# Reshaping a nanobody's interface with a DUF4176 protein

The target was a DUF4176 domain-containing protein from Paenibacillus dendritiformis.

Target sequence: MEKLLPIGSVVRLRNGEKRIMIYGRYQKKVNSELVFDYIACLYPEGNMNPNQAFLFDHDLIEEIYFRGFQDIEELSYNQMLQDYRERVDDSN

Starting nanobody: QVQLVESGGALVQPGGSLRLSCAASGFTSDDVIMRWYRQAPGKEREWVAGMYVLNGFTSYEDSVKGRFTISRDDARNTVYLQMNSLKPEDTAVYYCNVKLARQYWGQGTQVTVSS

Structure prediction before any mutation:
Amino acid sequence: MEKLLPIGSVVRLRNGEKRIMIYGRYQKKVNSELVFDYIACLYPEGNMNPNQAFLFDHDLIEEIYFRGFQDIEELSYNQMLQDYRERVDDSN
Amino acid sequence: QVQLVESGGALVQPGGSLRLSCAASGFTSDDVIMRWYRQAPGKEREWVAGMYVLNGFTSYEDSVKGRFTISRDDARNTVYLQMNSLKPEDTAVYYCNVKLARQYWGQGTQVTVSS
Repeated sequence: MEKLLPIGSVVRLRNGEKRIMIYGRYQKKVNSELVFDYIACLYPEGNMNPNQAFLFDHDLIEEIYFRGFQDIEELSYNQMLQDYRERVDDSN
Repeated sequence: QVQLVESGGALVQPGGSLRLSCAASGFTSDDVIMRWYRQAPGKEREWVAGMYVLNGFTSYEDSVKGRFTISRDDARNTVYLQMNSLKPEDTAVYYCNVKLARQYWGQGTQVTVSS
């Protein structure tokens, strides 16, 4: 199971033309059991309309234009998130 | 519990066609993602195609666009992968996958494209 991109990453999805910026990870869809790898907003517009956010998994990413900032704090959080994601997949 | 059973894998010549099936059971919501992955020997498992069941949106990995089609039989909760214009590089074990809070995998079906 591959680690998730850092927040601030700019990507484009398969069948999509616009670039989007990841601002959240491991995002549960409201009123659903579905948990998405990412939530994103339009680039460069930003989160101007929160009701039009993009929810998607890593496998829909066709191109990565920019990997977001990663320092010790991000790397530690990303590892904790990866450990949790792997435990959820393993527990069944 | 969630169960996925793939079938339809075979040996086929380059340029041929094949249809894979995935019979799914153990969930009642249409707010799920159903996917096909494949794994060639010595390579990592890769995503091939997906469908968001609730709205029917489909997507494909670039190397299979126009050749592969994912579809669903609503009455039987069965997902298909129609594979046309098969190439030797399509040789792999093909896995059915269902995504909810976590993901679930079938056991796989072997597709071999060789002359």

The starting design met the target with all three CDR loops and part of its framework. CDR1 lay against the target's Lys29, Ser32, Leu34 and Phe36, while Tyr52 of CDR2 reached target Lys29 and Leu34. The nanobody's Arg35 and Lys99 formed salt bridges with the target's acidic patch at Asp57 and Asp59. CDR3 hydrogen-bonded to the backbone of target Glu33 and Val35, then extended toward target Val88 and Asp89.

All structures and outcomes here were computed, and none was confirmed by experiment. Residues are numbered sequentially along each chain, not by an antibody scheme. Each variant was made from, and compared with, the best design up to that point, called the working design.

## CDR3 and the target's Val88 and Asp89

The first variant combined D30S, R102K and Q103R. Asp30 had no steady contact, Arg102 lay against target Val88, Asp89 and Asn92, and Gln103 hydrogen-bonded to Asp89. It came out ahead in the prediction and became the working design. Ser30 remained uninvolved, Lys102 bonded to the backbone of target Ser91, and Arg103 formed a salt bridge with Asp89. The nanobody's Lys99 also gained one with target Asp37. Better charge pairing plausibly helped, though no replacement was tested separately.

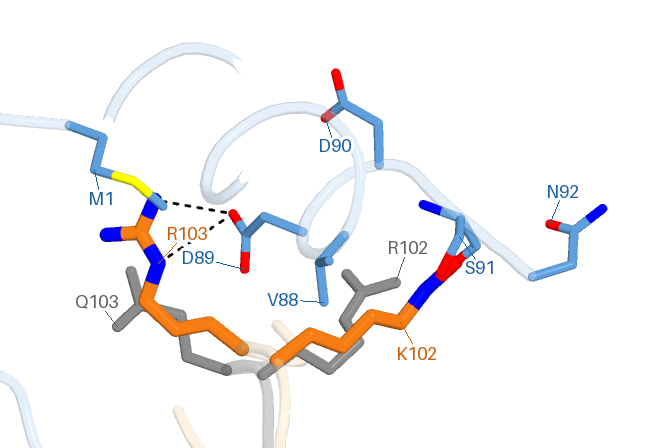
R102K and Q103R near target Val88, Asp89 and Ser91, with old side chains gray, new ones orange and target residues blue. Only one of the repeated predictions is pictured each time, with dashes for its possible hydrogen bonds; the text counts only contacts that most of the models share.

Next came D31A, K99N and L100R. Asp31 had paired with target Lys29, Lys99 with target Asp37 and Asp57, and Leu100 with the backbone of target Val35. The calculation strongly disfavored this variant and found no reliable binding arrangement. Alanine and asparagine are uncharged, so lost salt bridges were a likely cost.

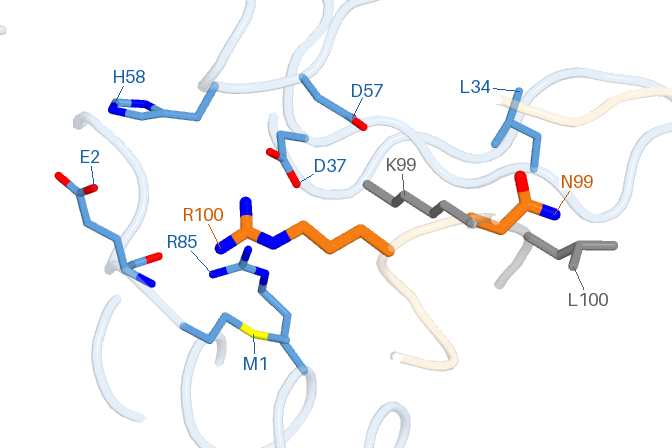
K99N and L100R laid onto the earlier design's pose, near target Leu34, Asp37 and Asp57.

L100I, K102R and R103E changed the CDR3 residues that bonded to target Val35, Ser91 and Asp89, respectively. The variant badly underperformed in silico and could not be placed with confidence. Glutamate facing the negative Asp89 may have turned attraction into repulsion, but the other replacements could also have been responsible.

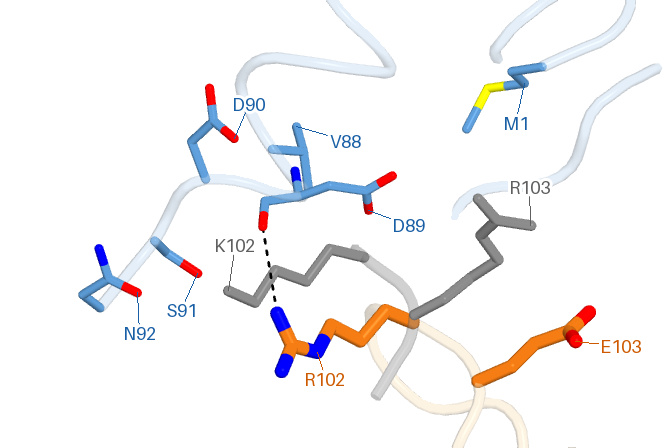
K102R and R103E beside target Val88, Asp89 and Ser91.

T58W enlarged a threonine that grazed target Asn15, while R103Y replaced the arginine paired with target Asp89. Together they were predicted to be very damaging, leaving the complex unresolved. Tyrosine cannot form a salt bridge, and tryptophan may have been hard to accommodate.

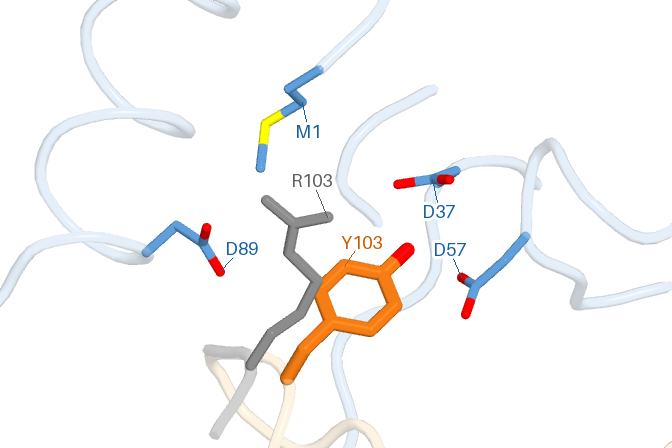
R103Y with target Met1, Asp37, Asp57 and Asp89.

L100I was then tried alone, at the leucine whose backbone bonded to target Val35. The modelled interaction got far weaker, with no trustworthy pose. Isoleucine branches closer to the backbone than leucine does, but the contacts did not explain so large an effect.

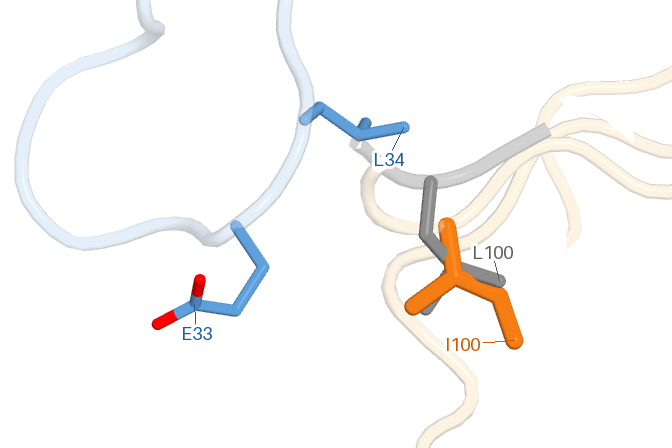
L100I next to target Glu33 and Leu34.

A101Y enlarged an alanine that had met the target only through a backbone hydrogen bond to Glu33. The calculation favored it, and Tyr101 joined the working design. The bond survived, and the tyrosine rested against target Val88. Covering that hydrophobic side chain, which alanine had not reached, probably accounted for the gain.

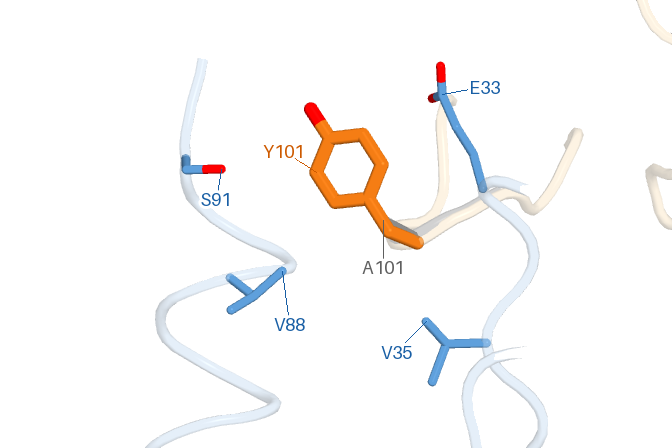
A101Y among target Glu33, Val35, Val88 and Ser91.

## The charged contacts of CDR1 and CDR3

D31I and R35H replaced Asp31, the partner of target Lys29 and Ser32, and Arg35, the partner of target Asp57 and Asp59. This variant fell far behind in the prediction. Ile31 made no lasting contact, and His35 only brushed Asp59. The nanobody shifted, and its Tyr52 left target Lys29 and Leu34. The missing salt bridges had probably helped hold it in position.

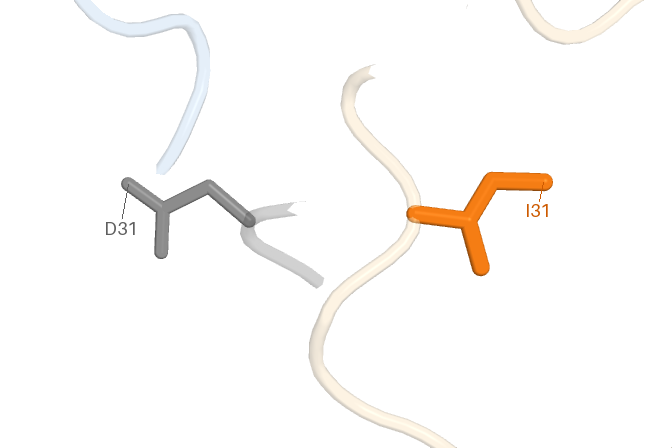
D31I, with the old binder laid onto the new pose and no target residue close enough to draw.

Another variant carried Y101R, K102R and R103Q. Tyr101 and Lys102 had both touched target Val88, and Arg103 had paired with target Asp89. The set was strongly disfavored by the calculation. Both new arginines still reached Val88, but Gln103 kept only a backbone hydrogen bond to Asp89, and CDR2 lost contact with target Phe36 and Leu60. Extra positive charge nearby apparently did not make up for these losses.

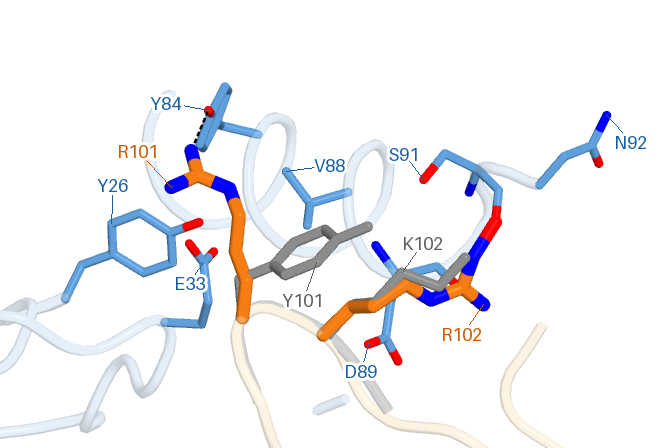
Y101R and K102R near target Glu33, Val88, Asp89 and Ser91.

V32N, L100I and R103E followed. Val32 had no regular partner, Leu100 now lay against target Glu33 while still bonding to Val35, and Arg103 held target Asp89. In silico the variant underperformed severely, yielding no dependable structure. Repulsion at Asp89 was again plausible, but L100I had already been costly alone.

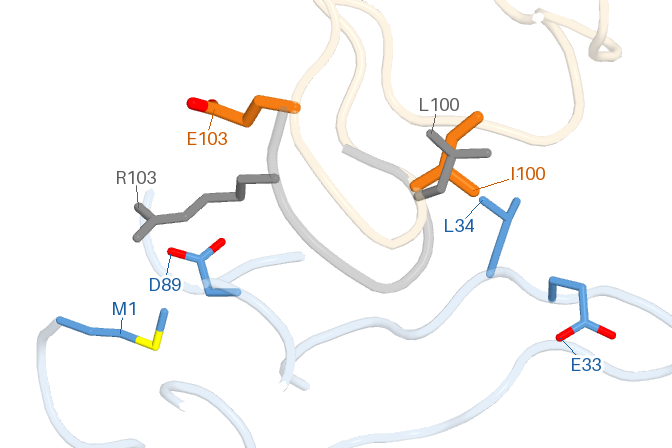
L100I and R103E with target Glu33, Leu34 and Asp89.

D31L and F57L put leucines in place of the aspartate bonded to target Lys29 and Ser32 and the phenylalanine resting on target Leu60. The pair was predicted to be highly damaging, and the nanobody's position became uncertain. A leucine side chain can supply neither of Asp31's polar interactions, which may have mattered.

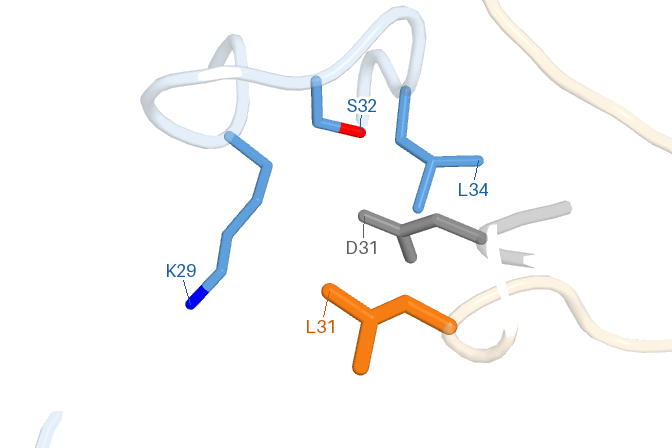
D31L beside target Lys29, Ser32 and Leu34.

F57S and K99R altered the ring touching target Leu60 and the lysine bridging target Asp37 and Asp57. The modelled interaction weakened greatly. Arg99 kept those salt bridges, but Ser57 made no steady contact and the nanobody's Tyr52 came away from target Leu34 and Phe36. Its Arg103 also sat near the like charge of target Arg85. Preserving the charge at position 99 was not enough, perhaps because hydrophobic contact had been lost.

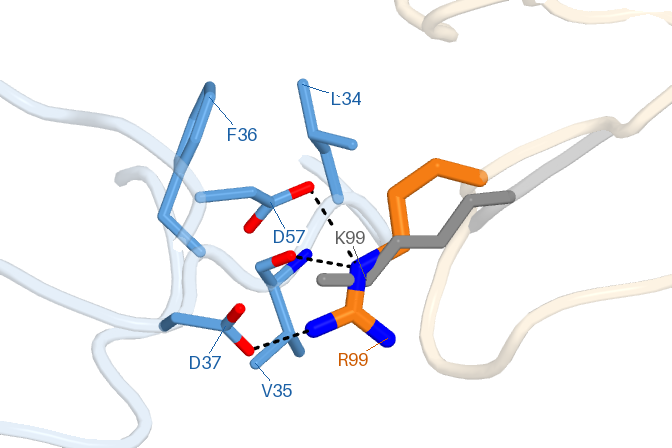
K99R near target Val35, Asp37 and Asp57.

D31T, I33L and K102Q came together. Asp31 had paired with target Lys29, Ile33 had nestled against target Leu34 and Phe36, and Lys102 had touched target Val88 and Asp89. The variant came out far behind in the prediction, without a credible pose. Removing charges and reshaping a hydrophobic contact could each have contributed.

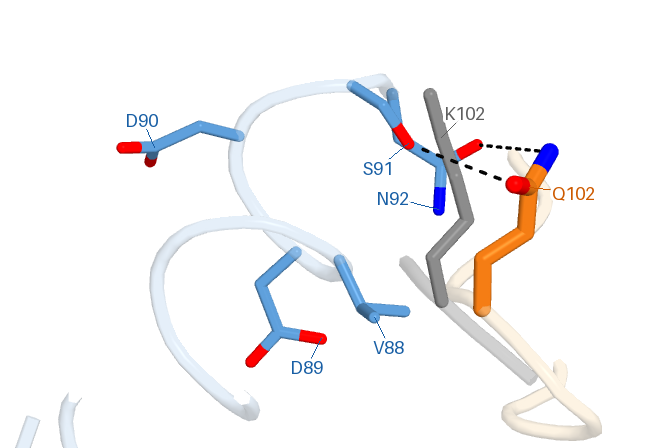
K102Q near target Val88, Asp89 and Ser91.

## CDR2 and the target's Leu60

F57M, L100R and K102H replaced residues lying against target Leu60, Glu33 and Val88, respectively. This combination underperformed in silico. Met57 touched target Asn15 instead, and His102 bonded to target Val88 and Ser91. Arg100 gained a salt bridge with Glu33 but lost the backbone bond to target Val35, while Lys99 lost its pairing with target Asp37. The new ion pair seemingly did not repay those losses.

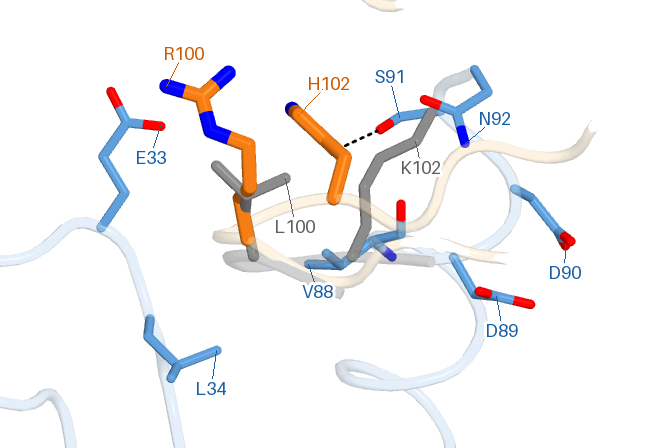
L100R and K102H with target Glu33, Val88 and Ser91.

F57L, S59T and L100I were combined next. Phe57 had rested on target Leu60, Ser59 had skimmed target Arg14 and Leu60, and Leu100 had met target Glu33 and Val35. The modelled interaction got stronger, and all three were carried forward. Leu57 touched target Asn15 and Leu60, Thr59 settled against Leu60, and Ile100 retained leucine's contacts. The nanobody's Tyr52 traded target Lys29 and Leu34 for a hydrogen bond to the backbone of target Asp57. A better CDR2 fit may have helped. The contacts did not reveal why isoleucine was now tolerated, but its effect evidently depended on the surrounding sequence.

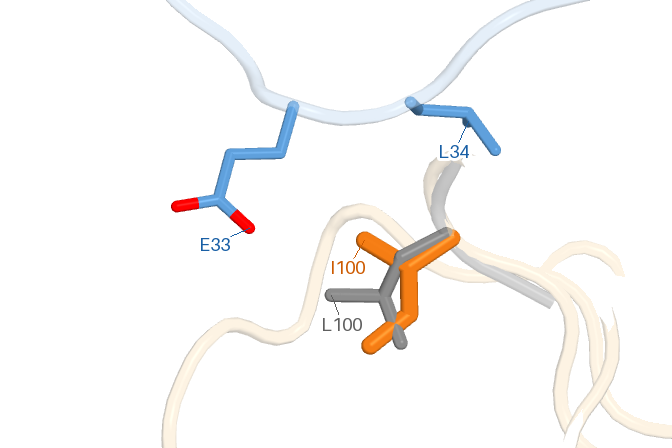
L100I beside target Glu33 and Leu34.

Y52R, I100V and Y101N changed Tyr52, which contacted target Phe36 and Asp57, Ile100, which lay on target Glu33, and Tyr101, which covered target Val88. The calculation heavily disfavored them and settled on no convincing complex. Swapping aromatic rings for polar groups probably suited those hydrophobic partners poorly.

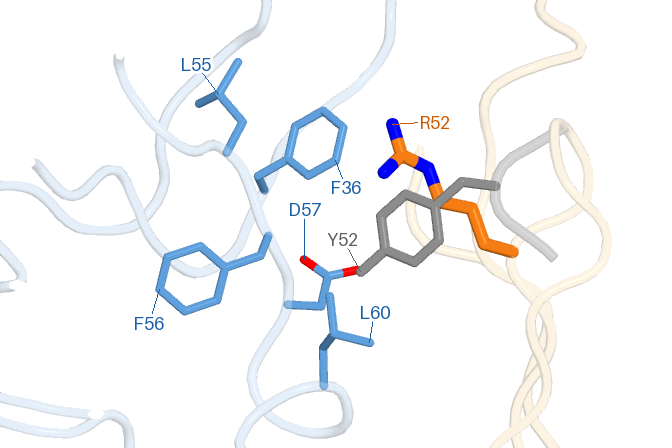
Y52R near target Phe36, Phe56, Asp57 and Leu60.

L54E put an acid where leucine had just reached target Lys29, and T59S reversed the threonine resting on target Leu60. The pair was predicted to be advantageous and entered the working design. Glu54 formed a salt bridge with Lys29, Tyr52 added contact with target Phe56, and Ser59 again only skimmed the surface. The new charge pair was the likelier benefit, although it was not isolated.

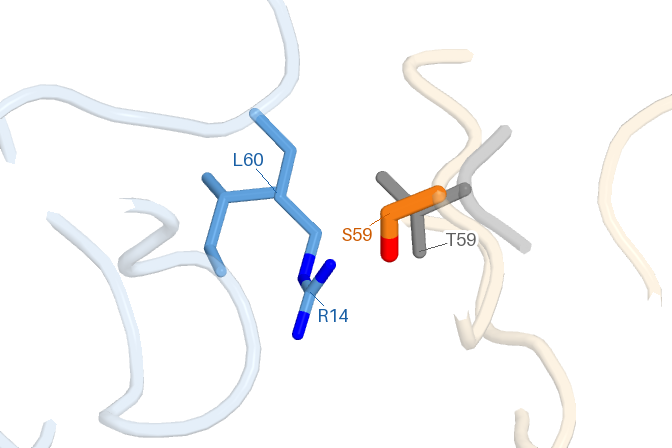
T59S near target Arg14 and Leu60.

## The loops around the target's Leu34

V32Y, Y101A and R103Q replaced a valine grazing target Leu34, the tyrosine on target Val88 and the arginine paired with target Asp89. The prediction put this variant far behind. Tyr32 added little, Ala101 bonded to the backbone of target Glu33 but missed Val88, and Gln103 hydrogen-bonded to Asp89 without a salt bridge. Undoing these earlier CDR3 changes was the probable cost.

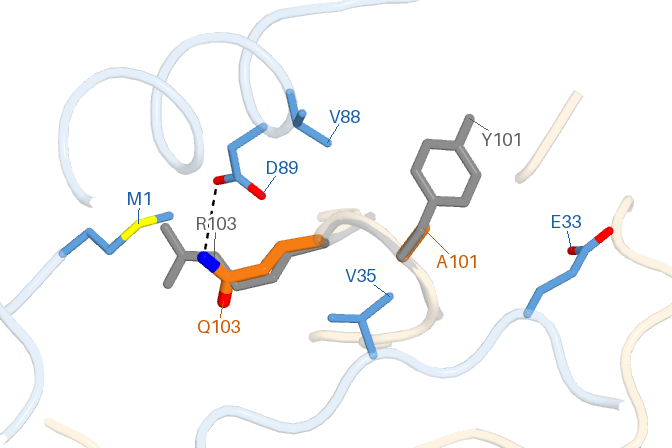
Y101A and R103Q near target Glu33, Val88 and Asp89.

D31E, V32I and I33W enlarged neighboring CDR1 residues. Asp31 had touched target Lys29, Ser32 and Leu34, Val32 had grazed Leu34, and Ile33 had lain against Leu34 and Phe36. The modelled interaction got weaker. Glu31 kept only the Lys29 salt bridge, Ile32 changed little, and Trp33 touched target Leu60 instead. The nanobody's Tyr52 lost target Phe36, Phe56 and Asp57, suggesting that the added bulk disturbed the fit.

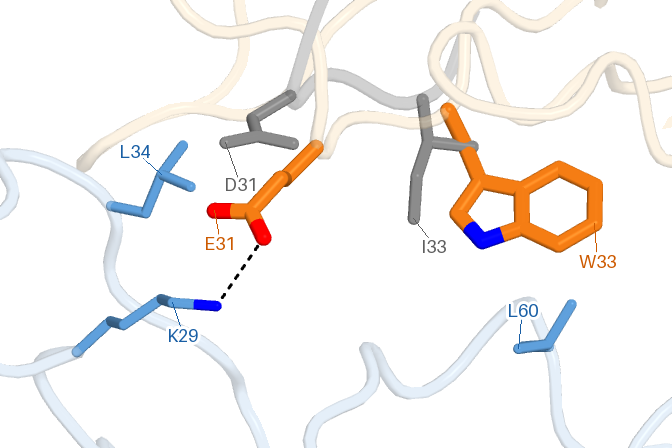
D31E and I33W near target Lys29, Leu34 and Leu60, with the old binder laid onto the new pose.

## The resulting interface

The best design overall carried D30S, L54E, F57L, L100I, A101Y, R102K and Q103R. It far outperformed the start in silico, with a confidently predicted interface.

Final nanobody: QVQLVESGGALVQPGGSLRLSCAASGFTSSDVIMRWYRQAPGKEREWVAGMYVENGLTSYEDSVKGRFTISRDDARNTVYLQMNSLKPEDTAVYYCNVKIYKRYWGQGTQVTVSS

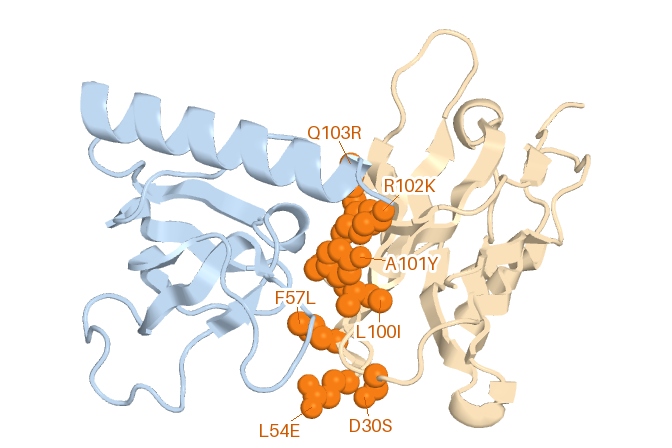
The whole final complex, with the target pale blue, the binder pale orange and side chains that differ from the start as orange spheres.

## What this target wants from a binder

The predictions favored complementary charges: the nanobody's Asp31 and Glu54 at target Lys29, Arg35 and Lys99 at the acidic patch of target Asp37, Asp57 and Asp59, and Arg103 at target Asp89. They also favored hydrophobic contact, with Ile33 against target Leu34 and Phe36, Tyr52 against target Phe36, Phe56 and Leu60, and Tyr101 and Lys102 against target Val88. Tyr101 was the only gain shown by a single replacement. The better designs kept a leucine or isoleucine at position 100, bonded to the backbone of target Val35, and the choice between them depended on context.

The calculations argued against removing these charges, placing an acid opposite target Asp89, crowding CDR1 or giving up the aromatic rings at positions 52 and 101. Even conservative replacements appeared in variants that fell behind. Because most changes came in groups, these preferences are inferences from the predicted pattern as a whole.